Mutating an antibody Fv against a clostridial helix-turn-helix regulator

The surface this antibody Fv covers, on a helix-turn-helix transcriptional regulator from Clostridia, is mostly helical and rich in charged side chains, with a few hydrophobic ones among them.

Target sequence: MGDRIRETRKRLNLTQEQLAESLDISVNYISEIERSLKHPSLQVFIKLIEVLDVSADYLLRDTVSTRNLYGDKVLGRKLERLTPKQRVALEALIDTYIEYLD

Starting Fv: VH: QVQLQQSGPGLVKPSQTLSLTCGISGDSVSNSRYEWNWLRQSPSRGLEWLGRTYVSSIILNDYAVSMKSRITINPDTSRNQFSLQLNSVTPEDTAVYYCARIVLGRGRGGPVAFDVWGRGTLVTVSS VL: QSVLTQPPSASGTPGQRVTISCSGSSSNIGALHVNWYQQVPGKPPKLLIYYNDKRPSGVSDRFSGSKSGTSASLAISGLQSEDEADYYCEAEDGRTDEDVFGGGTKLTVL

Modelled complex:
């Protein structure tokens, strides 16, 4: 994530200082995000997408699989209650259902 | 134990290309937790950062503003090394050249600093 | 010309406390963290202090760092003859995307 944020910022010829100003956050926070010391808050991440004019998918490509992108608050909380074995079982049920709909 | 092994010629003629290689043992040039850097040191200029390469699913290079027109840094994952090429050298490029690693990430404890250095290579630019 | 400004030399006697200053700008030290390196003649620099005031494993607690505004300071307490070396400060610059260094301070133990 951080490496793709830095790549995109540099492609747009923005300095860390300019990006920090656009997001109304500290230069240190931008540096920490880009160097993988911190993850951006959801609010900062949304602003990053808007300012960098880039998809969330691109920034998250190496961080989250596409099968996990529907992590809305309701479904995400339900999935957190499952053990690893239960998550595998749920995934298999979802795959079977999708094949059935085909 | 991570070690950086520098190699390359110690004498280069003016207008030619300075070319150095840094071999990595004990780690990988493609490890996304690290950035791989070139620096130099001379009595007149002190320590100067020249540029870096970072390798993950993408390759990200950064160069010092003063060097951008002449410098190339390339990772080589098959040989586990990274190179420096500096074109059109002059005697002002005479320096000890270092390769060095920056470690990224790991919360507040991650240094984001040059934690491992090569031994240095003196390069003299002279006729 | 180094981007960060250090005194070219410093000195002290064994057992004393010595400080080395590093002056930068709002785009580097003022906005981002500072690292310090020790260089014994004929050897590469060695990381001494990172992230303003943190010590890596194996560095004596006689070394300490601090930062205020656009300036940083390295302090060496209980000065020893083996502390005789060159000391460099370093920071990233958020305006140029570069790593910038001080000119170095030669510490002499009298």
């Amino acid at each position: 994530m951080g490496d793709r944020i830095r790549e995109t910022r540099k492609r747009l010829n923005l300095t860390q200082e300019q990006l920090a100003e656009s997001l109304d956050i500290s230069v240190n926070y931008i540096s920490e995000i880009e160097r993988s010391l911190k993850h951006p808050s959801l609010q900062v991440f949304i602003k990053l997408i808007e300012v960098l004019d880039v998809s969330a998918d691109y920034l998250l490509r190496d961080t989250v699989s596409t099968r996990n992108l529907y992590g809305d608050k309701v479904l995400g909380r339900k999935l957190e209650r499952l053990t690893p074995k239960q998550r595998v079982a749920l995934e298999a049920l979802i795959d079977t259902y999708i094949e059935y709909l085909d | 134990q991570v070690q950086l092994q520098q190699s390359g010629p110690g004498l280069v003629k003016p207008s030619q290309t300075l070319s150095l290689t840094c071999g990595i043992s004990g780690d990988s040039v493609s490890n996304s937790r690290y950035e791989w850097n070139w620096l130099r040191q001379s009595p007149s200029r002190g320590l100067e950062w020249l540029g870096r390469t970072y390798v993950s699913s993408i390759i990200l290079n950064d160069y010092a503003v003063s060097m951008k027109s002449r410098i190339t840094i390339n990772p080589d994952t098959s040989r586990n090394q990274f190179s420096l090429q500096l074109n059109s050298v002059t005697p002002e490029d005479t320096a000890v050249y270092y390769c060095a690693r920056i470690v990224l990430g790991r919360g507040r404890g991650g240094p984001v600093a040059f934690d491992v250095w090569g031994r240095g290579t003196l390069v003299t630019v002279s006729s | 010309q180094s981007v960060l400004t250090q005194p070219p030399s410093a000195s002290g006697t064994p057992g004393q406390r010595v400080t080395i200053s590093c002056s930068g700008s709002s785009s580097n030290i003022g906005a981002l963290h500072v690292n310090w390196y020790q260089q014994v003649p004929g050897k590469p620099p060695k990381l001494l202090i990172y992230y303003n005031d943190k010590r890596p494993s194996g560095v004596s607690d006689r070394f300490s760092g601090s930062k205020s505004g656009t300036s940083a300071s390295l302090a060496i307490s209980g000065l020893q003859s083996e502390d005789e070396a060159d000391y460099y400060c370093e920071a990233e610059d958020g305006r140029t995307d570069e790593d910038v260094f001080g000119g170095g301070t030669k510490l002499t133990v009298l």

Numbering runs sequentially along each chain and follows no antibody scheme. All structures and changes in binding here are computed, not measured.

At the start, heavy-chain CDR-H2 lies against target D3, R4 and E7, while the light chain covers target Q16, E17, V27 and N28. Target R35 forms salt bridges with heavy-chain E35 and light-chain E92 and rests against CDR-H3.

1. The first variant changes heavy-chain G to L at position 105 and P to A at position 111, both in CDR-H3. The glycine makes a backbone hydrogen bond with target R35, and the proline has no consistent partner. The pair strengthens predicted binding and becomes the running best. Both new residues only graze target L37. The backbone bond disappears, as do contacts from heavy-chain Y54 to target D3 and heavy-chain V112 to target L37, so the contacts do not explain the gain.

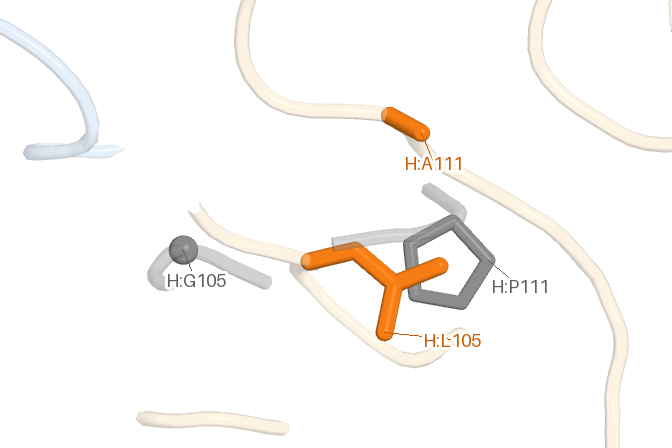
Heavy-chain G105L and P111A, with the old binder laid onto the new pose, old side chains gray and new ones orange; target residues, blue elsewhere, are too distant to draw. Throughout, dashed lines are the polar contacts of just the one model drawn; a bond that most other predictions lack is treated as absent in the text.

2. Heavy-chain L to Y at position 104 comes with light-chain E to W at position 92. Both original residues engage target R35, the leucine by packing and the glutamate by charge. The modelled binder becomes far less sticky, with no reliable placement on the target. Two aromatic rings may crowd the arginine while depriving it of a countercharge.

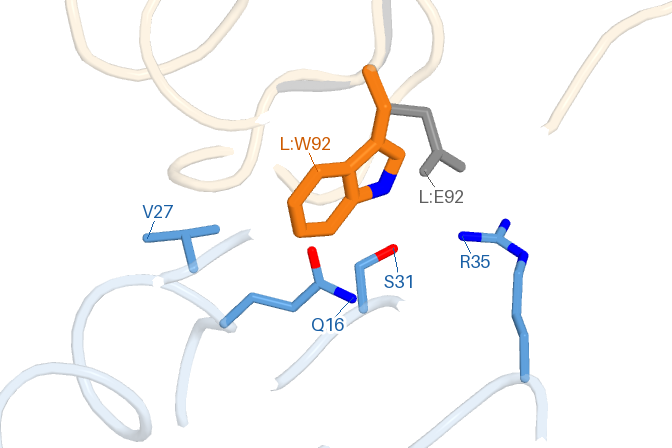
Light-chain E92W, laid onto the earlier pose, with target Q16, V27, S31 and R35.

3. Next come heavy-chain E to D at position 35 and light-chain R to N at position 95, whose original side chains form salt bridges with target R35 and E17, respectively. The predicted verdict is severe impairment, and no convincing complex emerges. Aspartate may be too short and asparagine lacks the charge, but their effects cannot be separated.

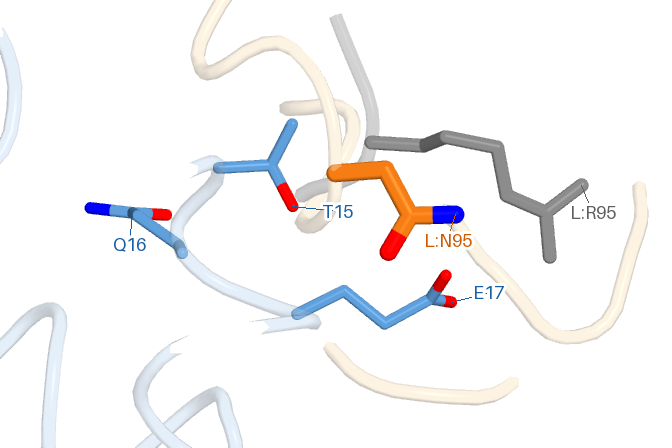
Light-chain R95N, laid onto the earlier pose, with target T15, Q16 and E17.

4. Heavy-chain I to S at position 58 is paired with light-chain E to D at position 92. The isoleucine lies across target D3, R4 and E7, and the glutamate pairs with target R35. Together the mutations greatly weaken predicted binding and leave the pose uncertain. Lost packing along the helix, a shorter reach to the arginine, or both could be responsible.

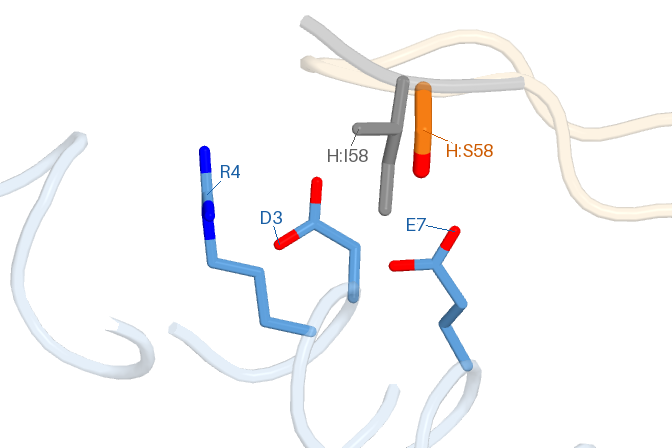
Heavy-chain I58S with target D3, R4 and E7.

5. Heavy-chain V to E at position 112 accompanies light-chain R to K at position 95. The valine rests against target R35, and the arginine pairs with target E17. The binder is predicted to be much less sticky and has no dependable pose. Both new charges look complementary, but glutamate may be costly to bury, and lysine may miss arginine's hydrogen-bond geometry.

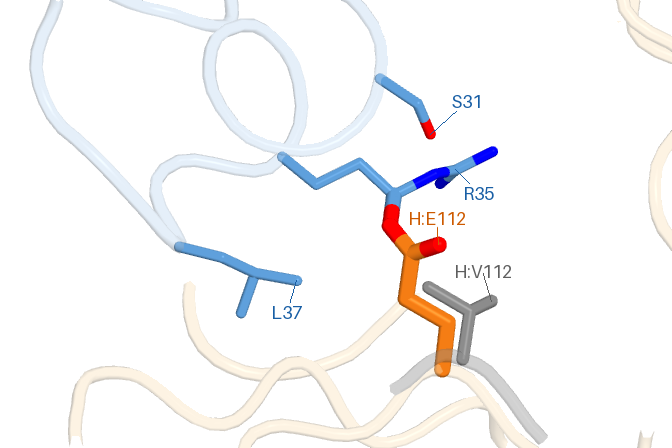
Heavy-chain V112E with target S31, R35 and L37.

6. Light-chain G to Y at position 94 alters a CDR-L3 residue whose backbone hydrogen-bonds to that of target Q16 and E17. With this mutation alone, the computed result is a large impairment, without a credible docking. Such a close approach of backbones probably depends on glycine's small size or conformational freedom.

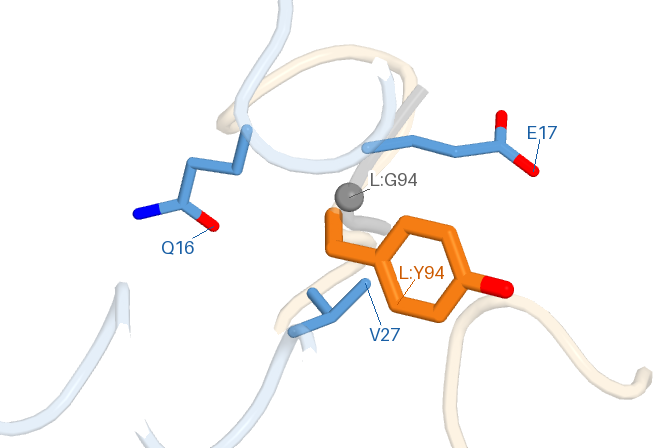
Light-chain G94Y with target Q16, E17 and V27.

7. This variant makes heavy-chain G to V at position 110 and V to Q at position 112. The glycine brushes target E32 and L37, while the original valine contacts target R35. The pair weakens predicted binding. Heavy-chain V110 finds no lasting contact, and Q112 lies against target L37 instead of R35. Losing nonpolar cover on the arginine may contribute, though neither mutation is isolated.

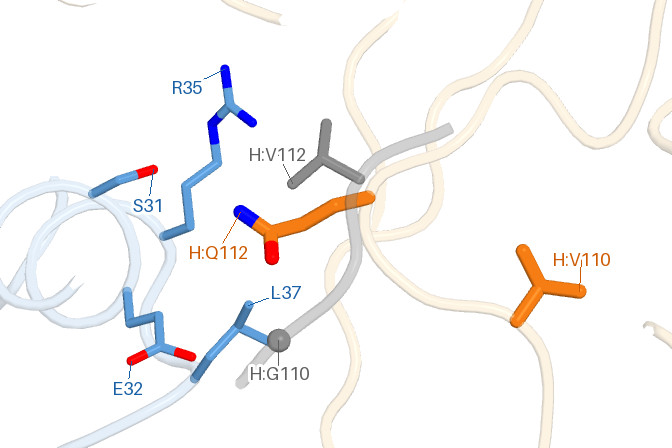
Heavy-chain V112Q and G110V with target S31, E32, R35 and L37.

8. Heavy-chain G to V at position 110 now joins light-chain R to K at position 95, altering the glancing contact with target E32 and L37 and the salt bridge to target E17. The modelled Fv is far less sticky and cannot be placed with confidence. Every variant replacing light-chain R95 so far fares badly, which suggests it matters, but each carries a second mutation.

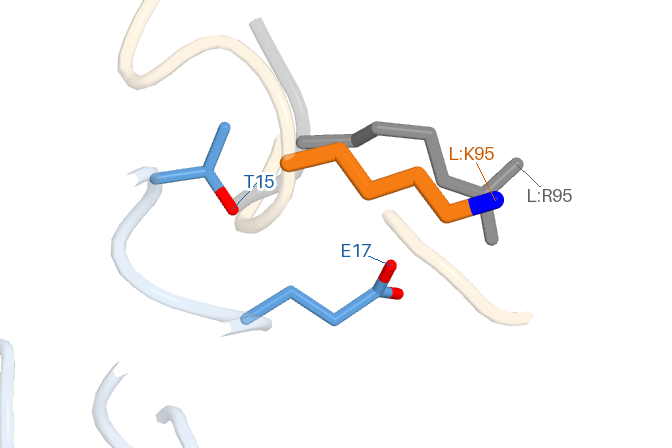
Light-chain R95K, laid onto the earlier pose, with target T15 and E17.

9. Light-chain L to E at position 32 replaces the CDR-L1 leucine that sits against target V27 and N28. The prediction is a marked impairment, with no well-defined complex. A carboxylate is probably a poor substitute beside the target's valine, where it would shed water with little compensation.

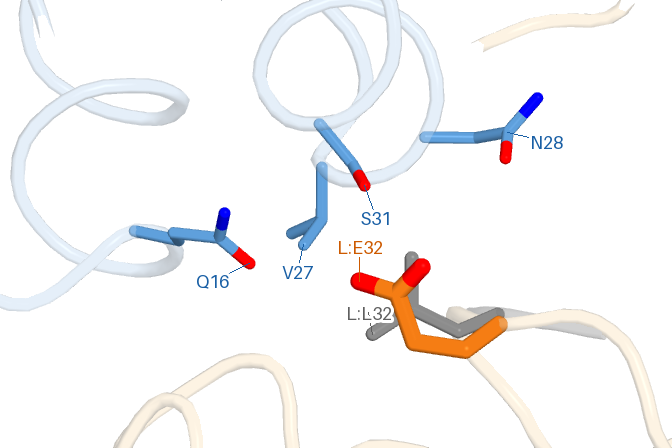
Light-chain L32E, laid onto the earlier pose, with target Q16, V27, N28 and S31.

10. Heavy-chain L to S at position 104 shortens a side chain that leans on target R35. This weakens predicted binding. The serine contacts target L37 instead, while heavy-chain Y54 and light-chain R95 gain packing against target D3 and E17, respectively. These additions apparently cannot replace the leucine's nonpolar surface along the target arginine.

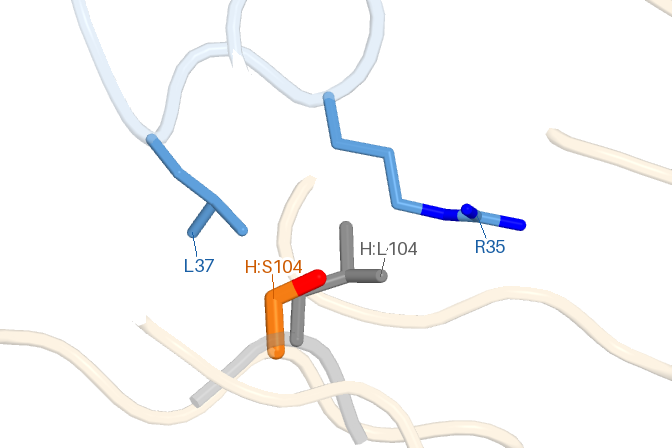
Heavy-chain L104S with target R35 and L37.

11. Heavy-chain S to W at position 57 changes a CDR-H2 serine that hydrogen-bonds to target R4 and D62. It renders the binder far less sticky in the prediction, and the pose is unresolved. The indole likely neither fits this small polar site nor reproduces the hydroxyl's bonds.

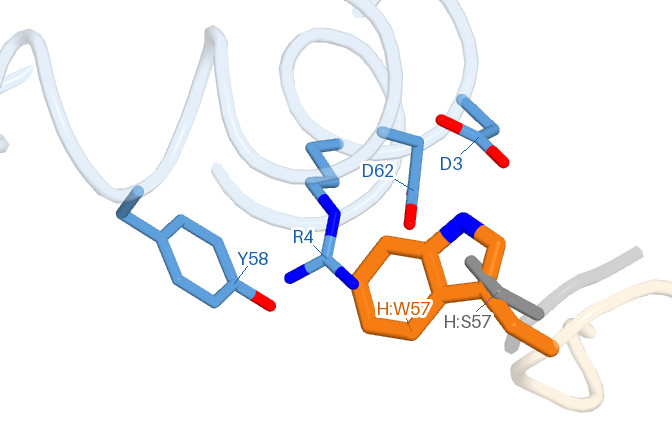
Heavy-chain S57W, laid onto the earlier pose, with target D3, R4, Y58 and D62.

12. Heavy-chain G to N at position 110 adds a side chain where glycine only skims target E32 and L37. The predicted verdict is improvement, and the mutation joins the running best. Asparagine packs against both residues and hydrogen-bonds to target E32. Heavy-chain R106 also gains contact with target L37, and light-chain D97 a salt bridge to target R6. A compact amide seems well suited here, since it can donate a hydrogen bond to the carboxylate while filling a little space.

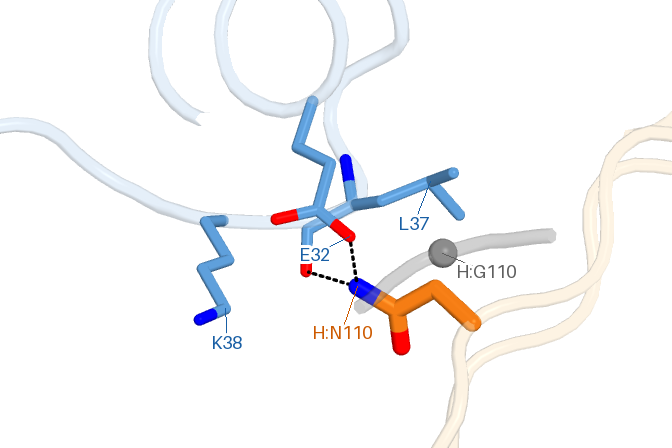
Heavy-chain G110N with target E32, L37 and K38.

13. Light-chain H to T at position 33 replaces a CDR-L1 histidine that, in the running best, hydrogen-bonds to target N28. The mutation strengthens predicted binding and is carried forward. Threonine hardly reaches that asparagine, so direct contacts do not account for the gain. A smaller, branched residue might help the loop settle.

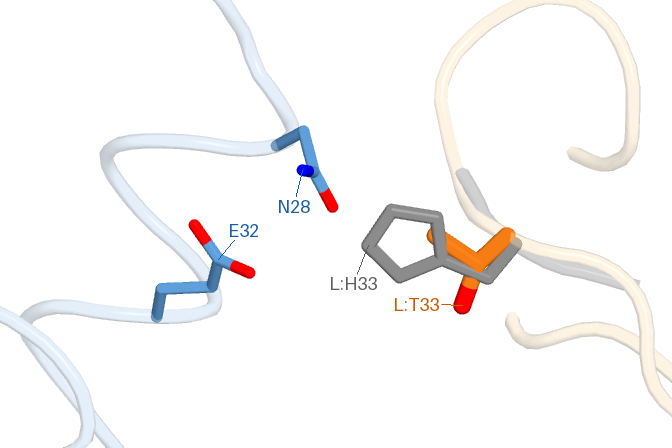
Light-chain H33T with target N28 and E32.

14. Heavy-chain L to E at position 104 puts an acid where leucine flanks target R35. The computed binder is much less sticky. Glutamate forms no salt bridge there and, like serine, lies against target L37. Heavy-chain R106 loses its contacts with target L37 and the S36 backbone, and heavy-chain N110 loses its hydrogen bond to target E32. Leucine's packing again seems important, and the added charge may further unsettle CDR-H3.

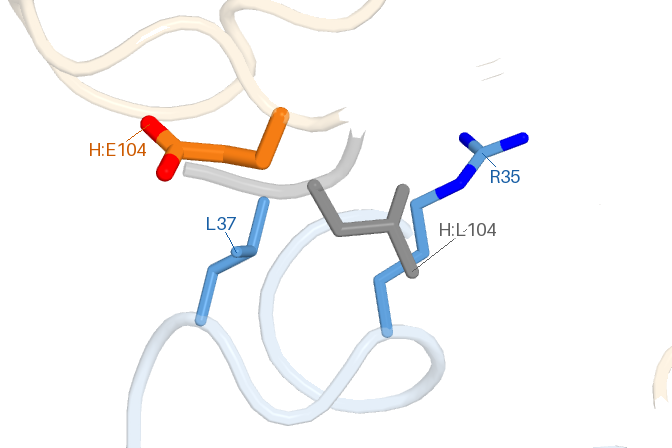
Heavy-chain L104E with target R35 and L37.

15. Heavy-chain N to F at position 110 exchanges the amide that bonds to target E32, and packs against it and L37, for an aromatic ring. The modelled result is a large impairment. The pose shifts, and phenylalanine makes only faint contact with target L37. The site appears to reward a modest polar group over hydrophobic bulk.

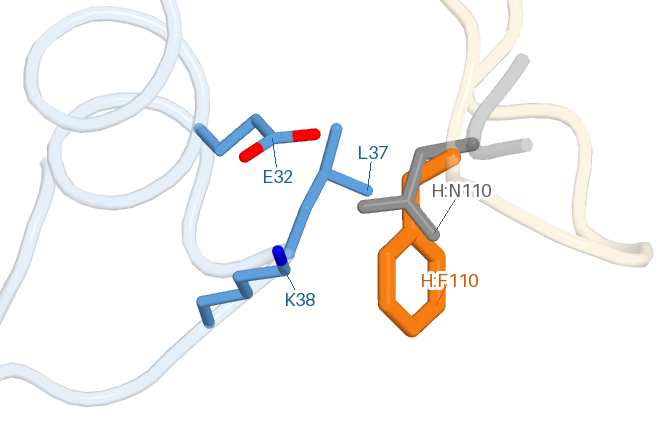
Heavy-chain N110F with target E32, L37 and K38.

16. Light-chain T to N at position 33 changes the threonine that just brushes target N28. This sharply weakens predicted binding, leaving no trustworthy pose. So slight a contact does not explain the loss. Since threonine outperforms both histidine and asparagine, its shape may matter more than hydrogen bonding to the target.

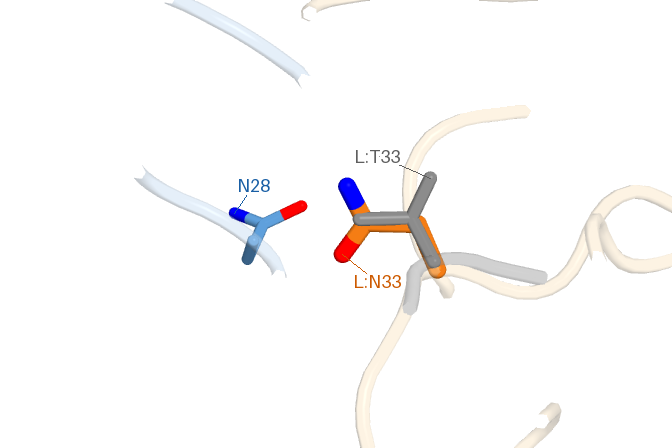
Light-chain T33N, laid onto the earlier pose, with target N28.

17. Light-chain L to R at position 32 again replaces the leucine against target V27 and N28. The binder is expected to be far less sticky. Arginine keeps that packing and adds hydrogen bonds to target Q16, N28 and S31, but brings its positive charge near target R35. Heavy-chain N61 loses a backbone hydrogen bond to target K10, and light-chain D97 its bridge to target R6. Given glutamate's similar outcome, burying either charge here is probably costly, with repulsion an added burden for arginine.

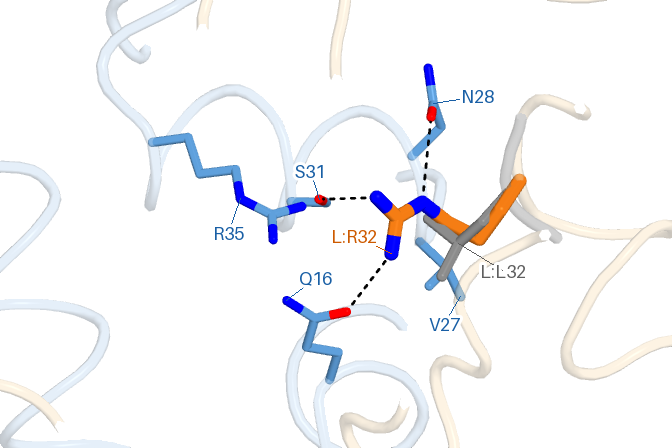
Light-chain L32R with target Q16, V27, N28, S31 and R35.

The best design overall is variant 13, which carries heavy-chain G105L, G110N and P111A with light-chain H33T. Its predicted binding is far better than that of the starting Fv, and its interface is modelled with confidence.

Final Fv: VH: QVQLQQSGPGLVKPSQTLSLTCGISGDSVSNSRYEWNWLRQSPSRGLEWLGRTYVSSIILNDYAVSMKSRITINPDTSRNQFSLQLNSVTPEDTAVYYCARIVLLRGRGNAVAFDVWGRGTLVTVSS VL: QSVLTQPPSASGTPGQRVTISCSGSSSNIGALTVNWYQQVPGKPPKLLIYYNDKRPSGVSDRFSGSKSGTSASLAISGLQSEDEADYYCEAEDGRTDEDVFGGGTKLTVL

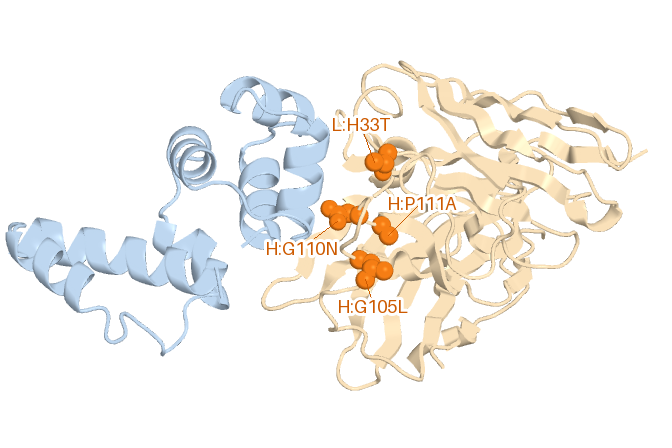
The whole final complex, with the target pale blue, the binder pale orange and side chains that differ from the start as orange spheres.

The predictions favor a binder that surrounds target R35 with acids at heavy-chain 35 and light-chain 92 and aliphatic side chains at heavy-chain 104 and 112. Of these, only the leucine at 104 is tested alone. Single mutations also support glycine at light-chain 94 for backbone pairing, leucine at light-chain 32 against target V27, threonine at light-chain 33, a small hydroxyl at heavy-chain 57, and an amide at heavy-chain 110 for target E32. The case for heavy-chain I58, L105 and A111, and for light-chain R95 opposite target E17, rests on paired mutations.

The predictions disfavor large aromatics in place of the small interface residues, and charges in place of the packing leucines. Even on this highly charged surface, extra hydrogen bonds appear to help only when the side chain also suits its surroundings.